# Nanobody design against a YbaB/EbfC family nucleoid-associated protein

The target is a YbaB/EbfC family nucleoid-associated protein from Gammaproteobacteria.

Target sequence: MKNIGDMMGLMKQAQKMKKEMSRIKKEISKSIIIASDSNQIITISVNGDYQVKKVTVNDDALKNMSTKQIENVVEEAFSNTIKQVKDMTNEKMKNLSDMGVPKDFNLPM

Starting nanobody, numbered sequentially along the chain: QVQLVESGGGLVQAGGSLRLSCAASGFTLSNGYLWWYRQAPGKEREWVAAISGATDDTWYADSVKGRFTISRDNAKNTVYLQMNSLKPEDTAVYYCNVQEFLSGGTSKFYWGQGTQVTVSA

Predicted structure:
């Protein structure tokens, strides 16, 4: 940095990036993901902070399942949910990369 | 080809009601999740409500709980949004959206063109 003007320009850019990061973090937190296993037996809704909002089940399908089958469906439903939150977060982070912010910037995933 | 056509928007005074409709073609509602989103001028698009196409499970954003009701009629392949006690803050373009689950844990989303809702003070 050769002068005060260059330093002030970088500080102003950093403040704009901080503001944009905060906006995106709020947008992620307000977003909801609804996902399920492949047969829609268990449905899970979570926000972008991985807070579970609702779990619903297909009662009739669940009654006829063995413990092993239930375990497999639960695993798939959670795995799909986590993947979709991660994908949504990465998509919103792509907008920051287009503004020159590194992709590994510290946001929840 | 999946097509979604919203209708029922318009101008209404605060405290009033509107009912939005979304007619779907090329898609069977029982195969996915049905959403309403909205986008106000200068704001990001936000979810409003969702309903399972197969069950009676519903989801509502905190800002609309108790005022808006999502419903569907699978025989007409149509989803509805009943909006009561409307506020100026509800002014937005409202979009219908279908979420289709794909194998491998991903979803495909189809969007309508939107319908304008304007709530005057």
């Amino acid at each position: 940095m050769k002068n005060i003007g260059d330093m002030m320009g970088l500080m102003k850019q950093a403040q704009k990036m901080k503001k944009e990061m905060s906006r995106i973090k709020k947008e992620i937190s307000k977003s909801i993901i609804i996902a399920s296993d492949s047969n829609q037996i268990i449905t899970i809704s979570v926000n972008g902070d991985y807070q579970v909002k609702k779990v619903t089940v297909n009662d009739d399908a669940l009654k006829n399942m063995s413990t092993k089958q239930i375990e497999n469906v639960v695993e798939e439903a959670f795995s799909n949910t986590i993947k979709q939150v991660k994908d949504m977060t990465n998509e919103k982070m792509k907008n920051l990369s287009d503004m020159g912010v590194p992709k590994d910037f510290n946001l929840p995933m | 080809q999946v097509q979604l056509v919203e209708s029922g928007g318009g101008l209404v005074q605060a405290g009033g009601s509107l009912r939005l409709s979304c007619a779907a073609s090329g898609f069977t509602l029982s195969n996915g999740y049905l959403w309403w989103y909205r986008q106000a001028p200068g704001k990001e698009r936000e979810w409003v409500a969702a309903i399972s196409g197969a069950t009676d499970d519903t989801w509502y954003a905190d800002s609309v709980k108790g005022r808006f009701t999502i419903s569907r009629d699978n025989a007409k392949n149509t989803v509805y949004l009943q909006m009561n006690s409307l506020k100026p803050e509800d002014t937005a373009v409202y979009y219908c959206n279908v979420q289709e689950f794909l194998s491998g844990g991903t979803s495909k989303f189809y969007w309508g063109q939107g319908t304008q809702v304007t709530v005057s003070a």

All structures and binding effects described here are computed predictions, not measurements.

## Round 1: phenylalanine 101 to leucine

This CDR3 replacement strengthens the modelled interaction and is carried forward. The phenylalanine lies against the target's Ala35 and Ser36, whereas leucine meets the target's loop residue Gln40. A smaller, branched side chain may fit this polar edge more easily than a rigid ring.

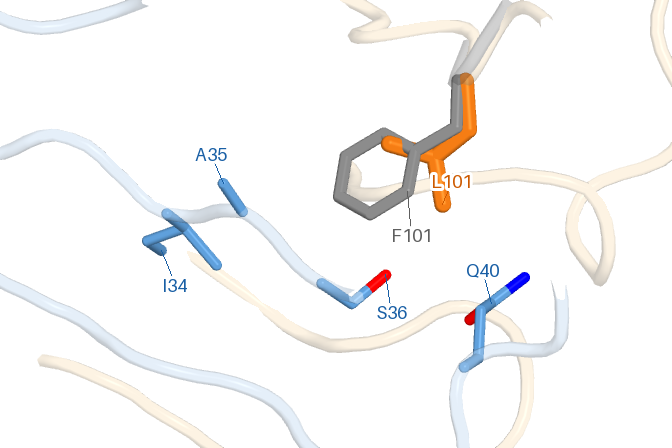
Phenylalanine 101 to leucine beside target Ile34, Ala35, Ser36 and Gln40, with the old side chain gray, the new one orange and target residues blue. The close-ups each come from a single predicted structure, whose polar contacts are dashed; the text follows the consensus of the predictions, so the two can differ.

## Round 2: glycine 32 to glutamine, tryptophan 59 to lysine

Predicted binding is much weaker, and the pair is dropped. No reliable binding arrangement emerges. The binder's Gly32, in CDR1, only grazes target Gln40, but its Trp59, in CDR2, covers target Ile34, Thr43, Ser45 and Lys54 and hydrogen-bonds to Ser45. Lysine would remove that broad ring and bring positive charge near Lys54, though either replacement could be responsible.

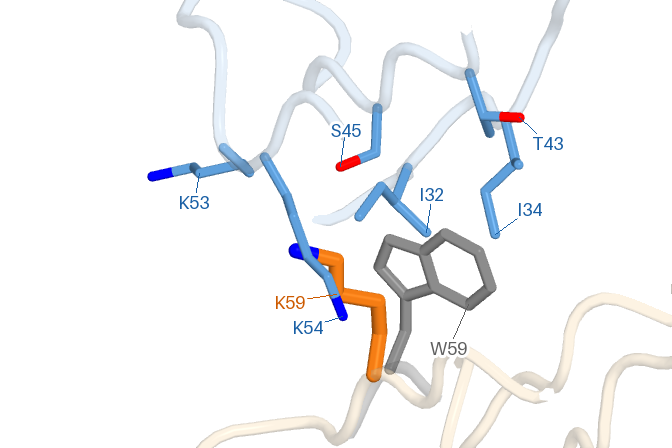
Tryptophan 59 to lysine, overlaid on the earlier pose, with target Ile32, Ile34, Thr43, Ser45, Lys53 and Lys54.

## Round 3: leucine 102 to glycine

The modelled interaction is essentially unchanged, so leucine stays. Neither residue at this CDR3 position touches the target consistently, which probably explains why the side chain can go at little cost.

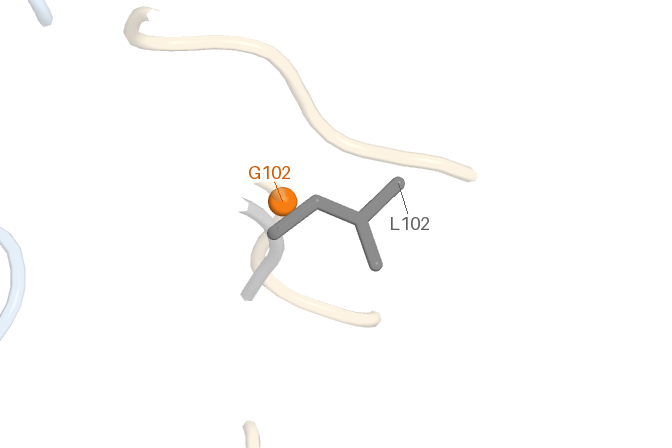
Leucine 102 to glycine, with no target residue close enough to draw.

## Round 4: serine 52 to aspartate

By the model, this variant is far less likely to bind, and serine is kept. The CDR2 serine only brushes target Gln40, yet with aspartate the nanobody has no dependable placement. The site may have too little room or water for a carboxylate.

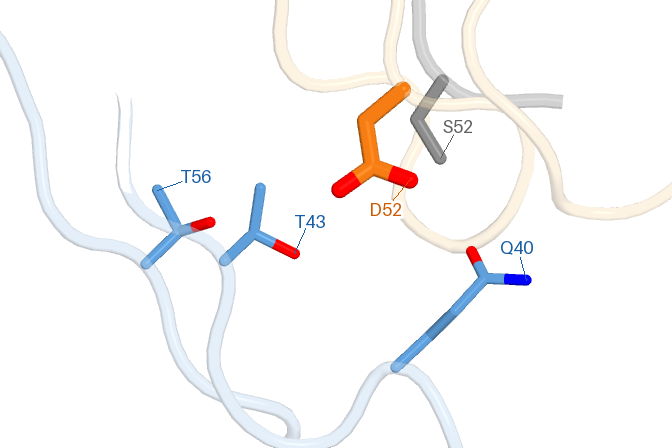
Serine 52 to aspartate, overlaid on the earlier pose, near target Gln40, Thr43 and Thr56.

## Round 5: tyrosine 33 to asparagine

The modelled interaction gets much weaker, and the replacement is discarded. In CDR1, tyrosine rests on the target's strand residues Ile34 and Thr43 and hydrogen-bonds to Thr43. Asparagine reaches only Ile34. Contacts shift elsewhere too: binder Trp35 trades its packing on target Ile32 for a hydrogen bond to that residue's backbone, and binder Trp47 loses its bond to the target's Lys30 backbone. The aromatic ring seems to help seat the nanobody on the strands.

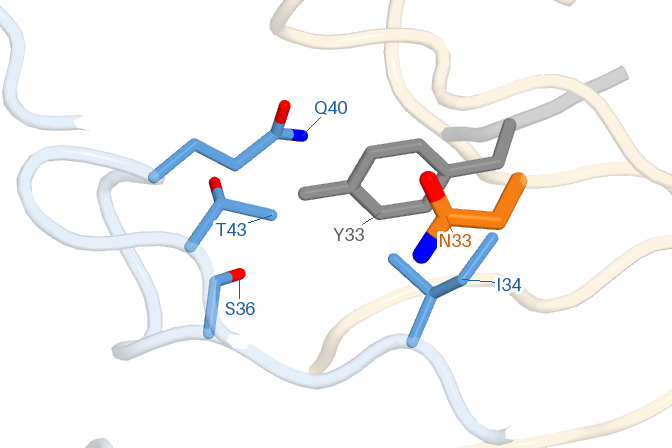
Tyrosine 33 to asparagine beside target Ile34, Ser36, Gln40 and Thr43.

## Round 6: aspartate 57 to glutamate, glycine 105 to aspartate

Together these make predicted binding far weaker, and neither is kept. Binder Asp57, in CDR2, touches and hydrogen-bonds to target Thr56, while binder Gly105, in CDR3, skims the target helix at Asn80, Lys83 and Gln84. The variant cannot be placed with confidence, and this round cannot separate the two effects.

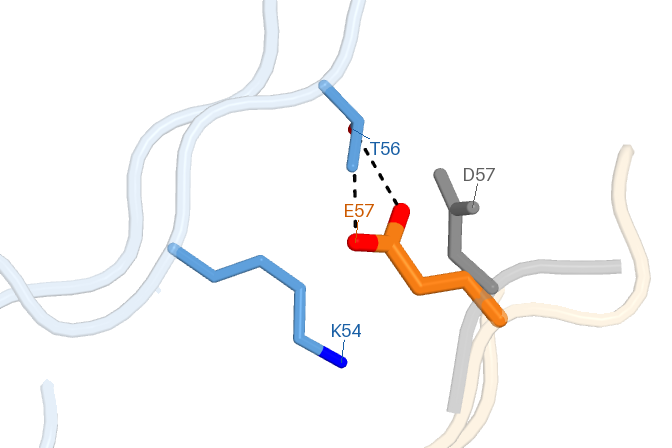
Aspartate 57 to glutamate near target Lys54 and Thr56.

## Round 7: serine 52 to threonine

Predicted binding is weaker, so serine remains. Threonine loses the faint contact with target Gln40, as binder Leu101 loses its packing there. Binder Tyr33 also moves its hydrogen bond from target Thr43 to Ser36. That one added methyl group disturbs these neighbours suggests a tight site, consistent with the aspartate result.

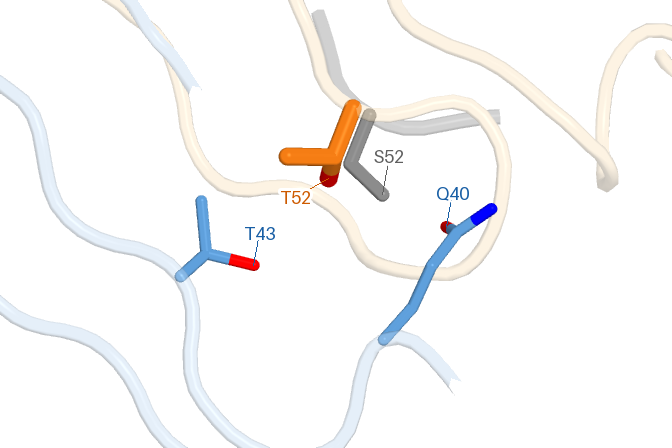
Serine 52 to threonine beside target Gln40 and Thr43.

## Round 8: glycine 105 to aspartate

Alone, this replacement makes the nanobody much less likely to bind, by the model, and it is dropped. Again no trustworthy arrangement appears, so it could account for round 6 by itself. Despite the target's positive Lys83 nearby, aspartate may crowd the helix or disfavor a loop shape that glycine allows.

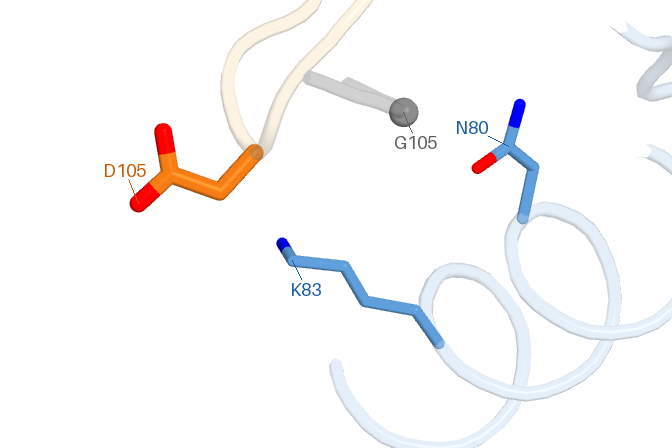
Glycine 105 to aspartate, overlaid on the earlier pose, near target Asn80 and Lys83.

## Round 9: threonine 58 to tryptophan, threonine 106 to aspartate

The modelled interaction gets weaker, and both threonines stay. Binder position 58, in CDR2, keeps its backbone hydrogen bond to target Lys54, with no added contact from the ring. In CDR3, Thr106 barely reaches target Lys83 and Gln84. Aspartate forms a salt bridge with Lys83 but also approaches the target's Asp87. Repulsion may offset the attraction, although the tryptophan could also be at fault.

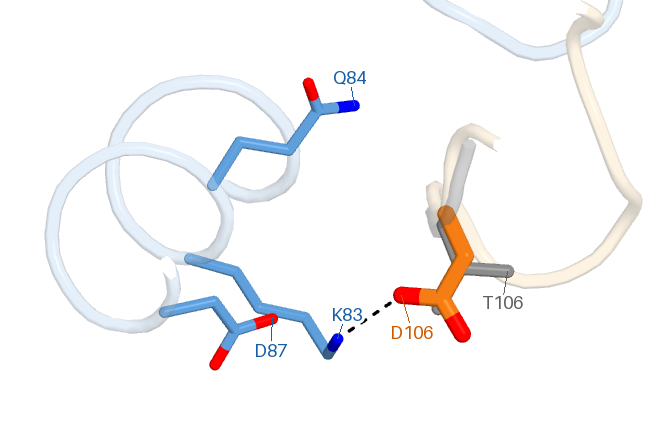
Threonine 106 to aspartate beside target Lys83, Gln84 and Asp87.

## Round 10: glycine 32 to glutamate

Predicted binding is far weaker, and glycine is retained. Both residues merely graze target Gln40. That residue gains contacts with binder Asn31 and Tyr33 and loses the one with Leu101, which hardly explains so large a drop. CDR1 may need glycine's backbone freedom, so the loss in round 2 cannot be pinned on position 59.

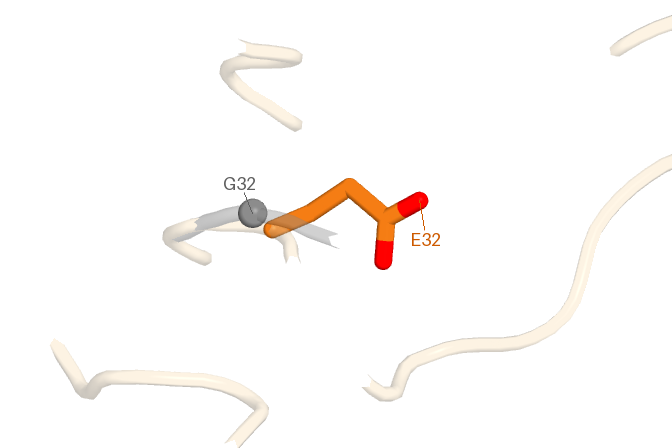
Glycine 32 to glutamate, with no target residue near enough to show.

## Round 11: tyrosine 33 to phenylalanine, serine 107 to arginine

This pair gives stronger predicted binding and joins Leu101 in the best design so far. Phenylalanine gives up the hydrogen bond to target Thr43 but still covers Ile34 and Thr43, and adds Gln40. In CDR3, arginine lies against target Gln84, replacing serine's hydrogen bond with packing. Binder Gln99 loses its bond to the target's Ile34 backbone, and binder Leu101 its packing on Gln40. Surface fit may matter more here than those bonds, but neither replacement can take the credit alone.

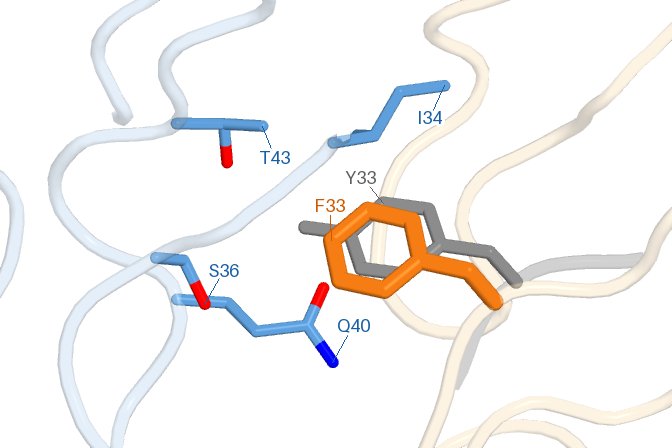
Tyrosine 33 to phenylalanine beside target Ile34, Ser36, Gln40 and Thr43.

## Round 12: leucine 101 to methionine

Predicted binding is about the same, and leucine stays. By now the leucine only skirts target Ser36, Asp37, Ser38, Asn80 and Gln84. The longer methionine settles against Ser36 and Asn80, but closer contact with these polar residues apparently adds little.

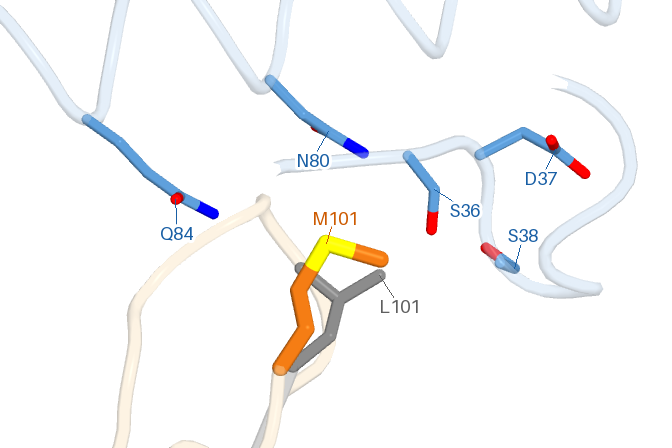
Leucine 101 to methionine among target Ser36, Asp37, Ser38, Asn80 and Gln84.

## Round 13: phenylalanine 33 to methionine, glycine 105 to serine

The nanobody becomes less likely to bind, by the model, and the pair is set aside. Methionine keeps contact with target Ile34 but loses Gln40 and Thr43. Serine touches target Asn80 and Lys83, and the backbone hydrogen bond from position 105 moves from Gln84 to Asn80, while binder Gly104 picks up Gln84. Losing the ring or the glycine would each fit earlier rounds.

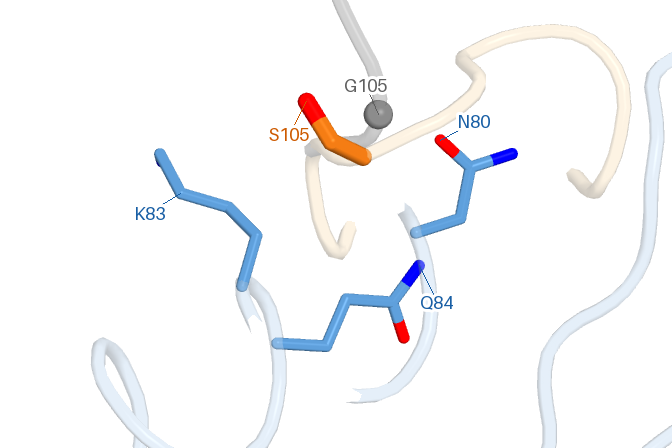
Glycine 105 to serine beside target Asn80, Lys83 and Gln84.

## Round 14: serine 52 to threonine, aspartate 57 to leucine

The modelled interaction weakens sharply, and neither replacement is kept. In the best design so far, binder Ser52 hydrogen-bonds to target Gln40, a bond threonine does not make. Leucine still touches target Thr56 but cannot replace aspartate's hydrogen bond, and binder Phe33 slips off target Thr43. Threonine was already unfavorable alone, and leucine may add to the cost.

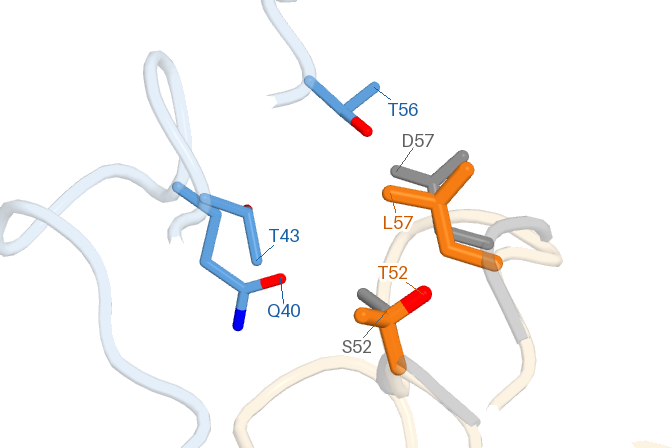
Aspartate 57 to leucine and serine 52 to threonine near target Gln40, Thr43 and Thr56.

## Round 15: glycine 104 to arginine, threonine 106 to serine

These CDR3 replacements leave predicted binding roughly level and are not carried forward. Arginine, like glycine, only brushes target Lys83. Serine exchanges threonine's packing on Lys83 for glancing contact with target Lys83, Gln84 and Asp87. Both positions appear peripheral.

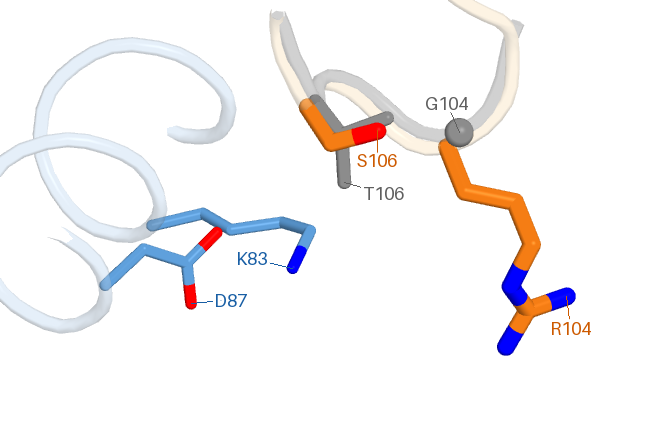
Threonine 106 to serine and glycine 104 to arginine near target Lys83 and Asp87.

## Round 16: aspartate 57 to glutamate

The modelled interaction holds about steady, so aspartate stays. Glutamate still touches target Thr56 but swaps the hydrogen bond there for packing and a salt bridge with target Lys54, apparently an even trade. This further points to position 105 as the problem in round 6.

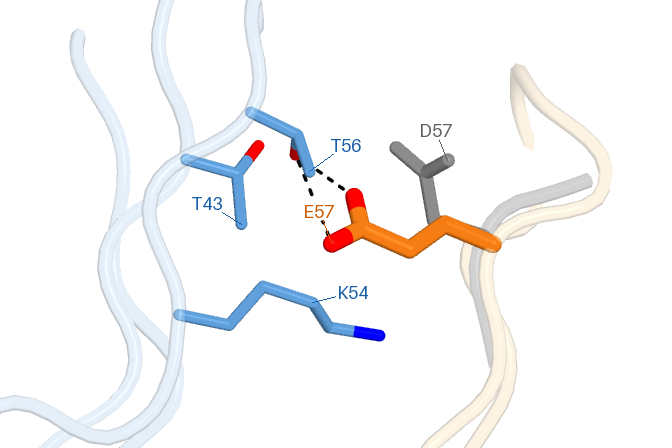
Aspartate 57 to glutamate beside target Thr43, Lys54 and Thr56.

## The final design

The best design overall comes from round 11 and carries phenylalanine 101 to leucine, tyrosine 33 to phenylalanine and serine 107 to arginine. Its predicted binding is much stronger than the starting nanobody's, with moderate confidence in the modelled interface.

Final sequence: QVQLVESGGGLVQAGGSLRLSCAASGFTLSNGFLWWYRQAPGKEREWVAAISGATDDTWYADSVKGRFTISRDNAKNTVYLQMNSLKPEDTAVYYCNVQELLSGGTRKFYWGQGTQVTVSA

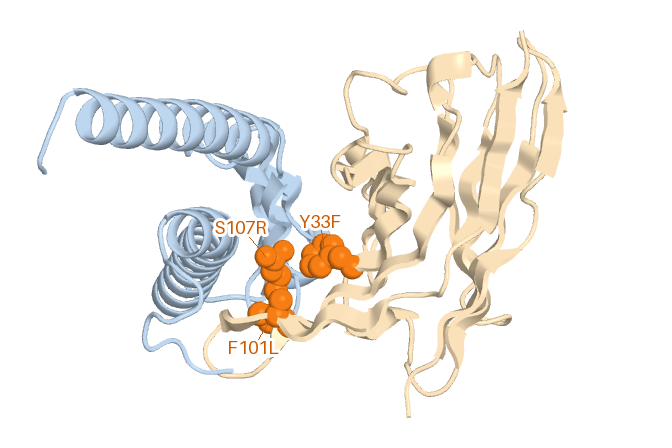
The final complex, with the target pale blue, the binder pale orange and side chains that differ from the start as orange spheres.

## What the predictions favor

The models favor aromatic cover over the target's strands, with binder Phe33, Trp35, Trp47 and Trp59 spanning target Ile32, Ile34 and Thr43. Position 33 fares best with a ring and can do without the hydroxyl. Trp35 and Trp47 are never varied, nor is Trp59 alone, so their importance is inferred from contacts, as is that of the salt bridge from binder Glu44 to target Arg23.

Around this patch, the predictions favor a small serine at binder position 52 facing target Gln40, and either acidic residue at 57 near target Thr56 and Lys54. In CDR3, leucine or methionine suits 101, and the best design sets Gly105 and Arg107 against target Gln84. Binder positions 102, 104 and 106 accept some change without gain.

The predictions argue against replacing the binder's Gly32 or Gly105, especially with an acid, and against enlarging Ser52 or removing the ring at 33. All three glycine and serine sites make only slight contact yet prove sensitive in the models, so a lightly touching residue should not be assumed free to change.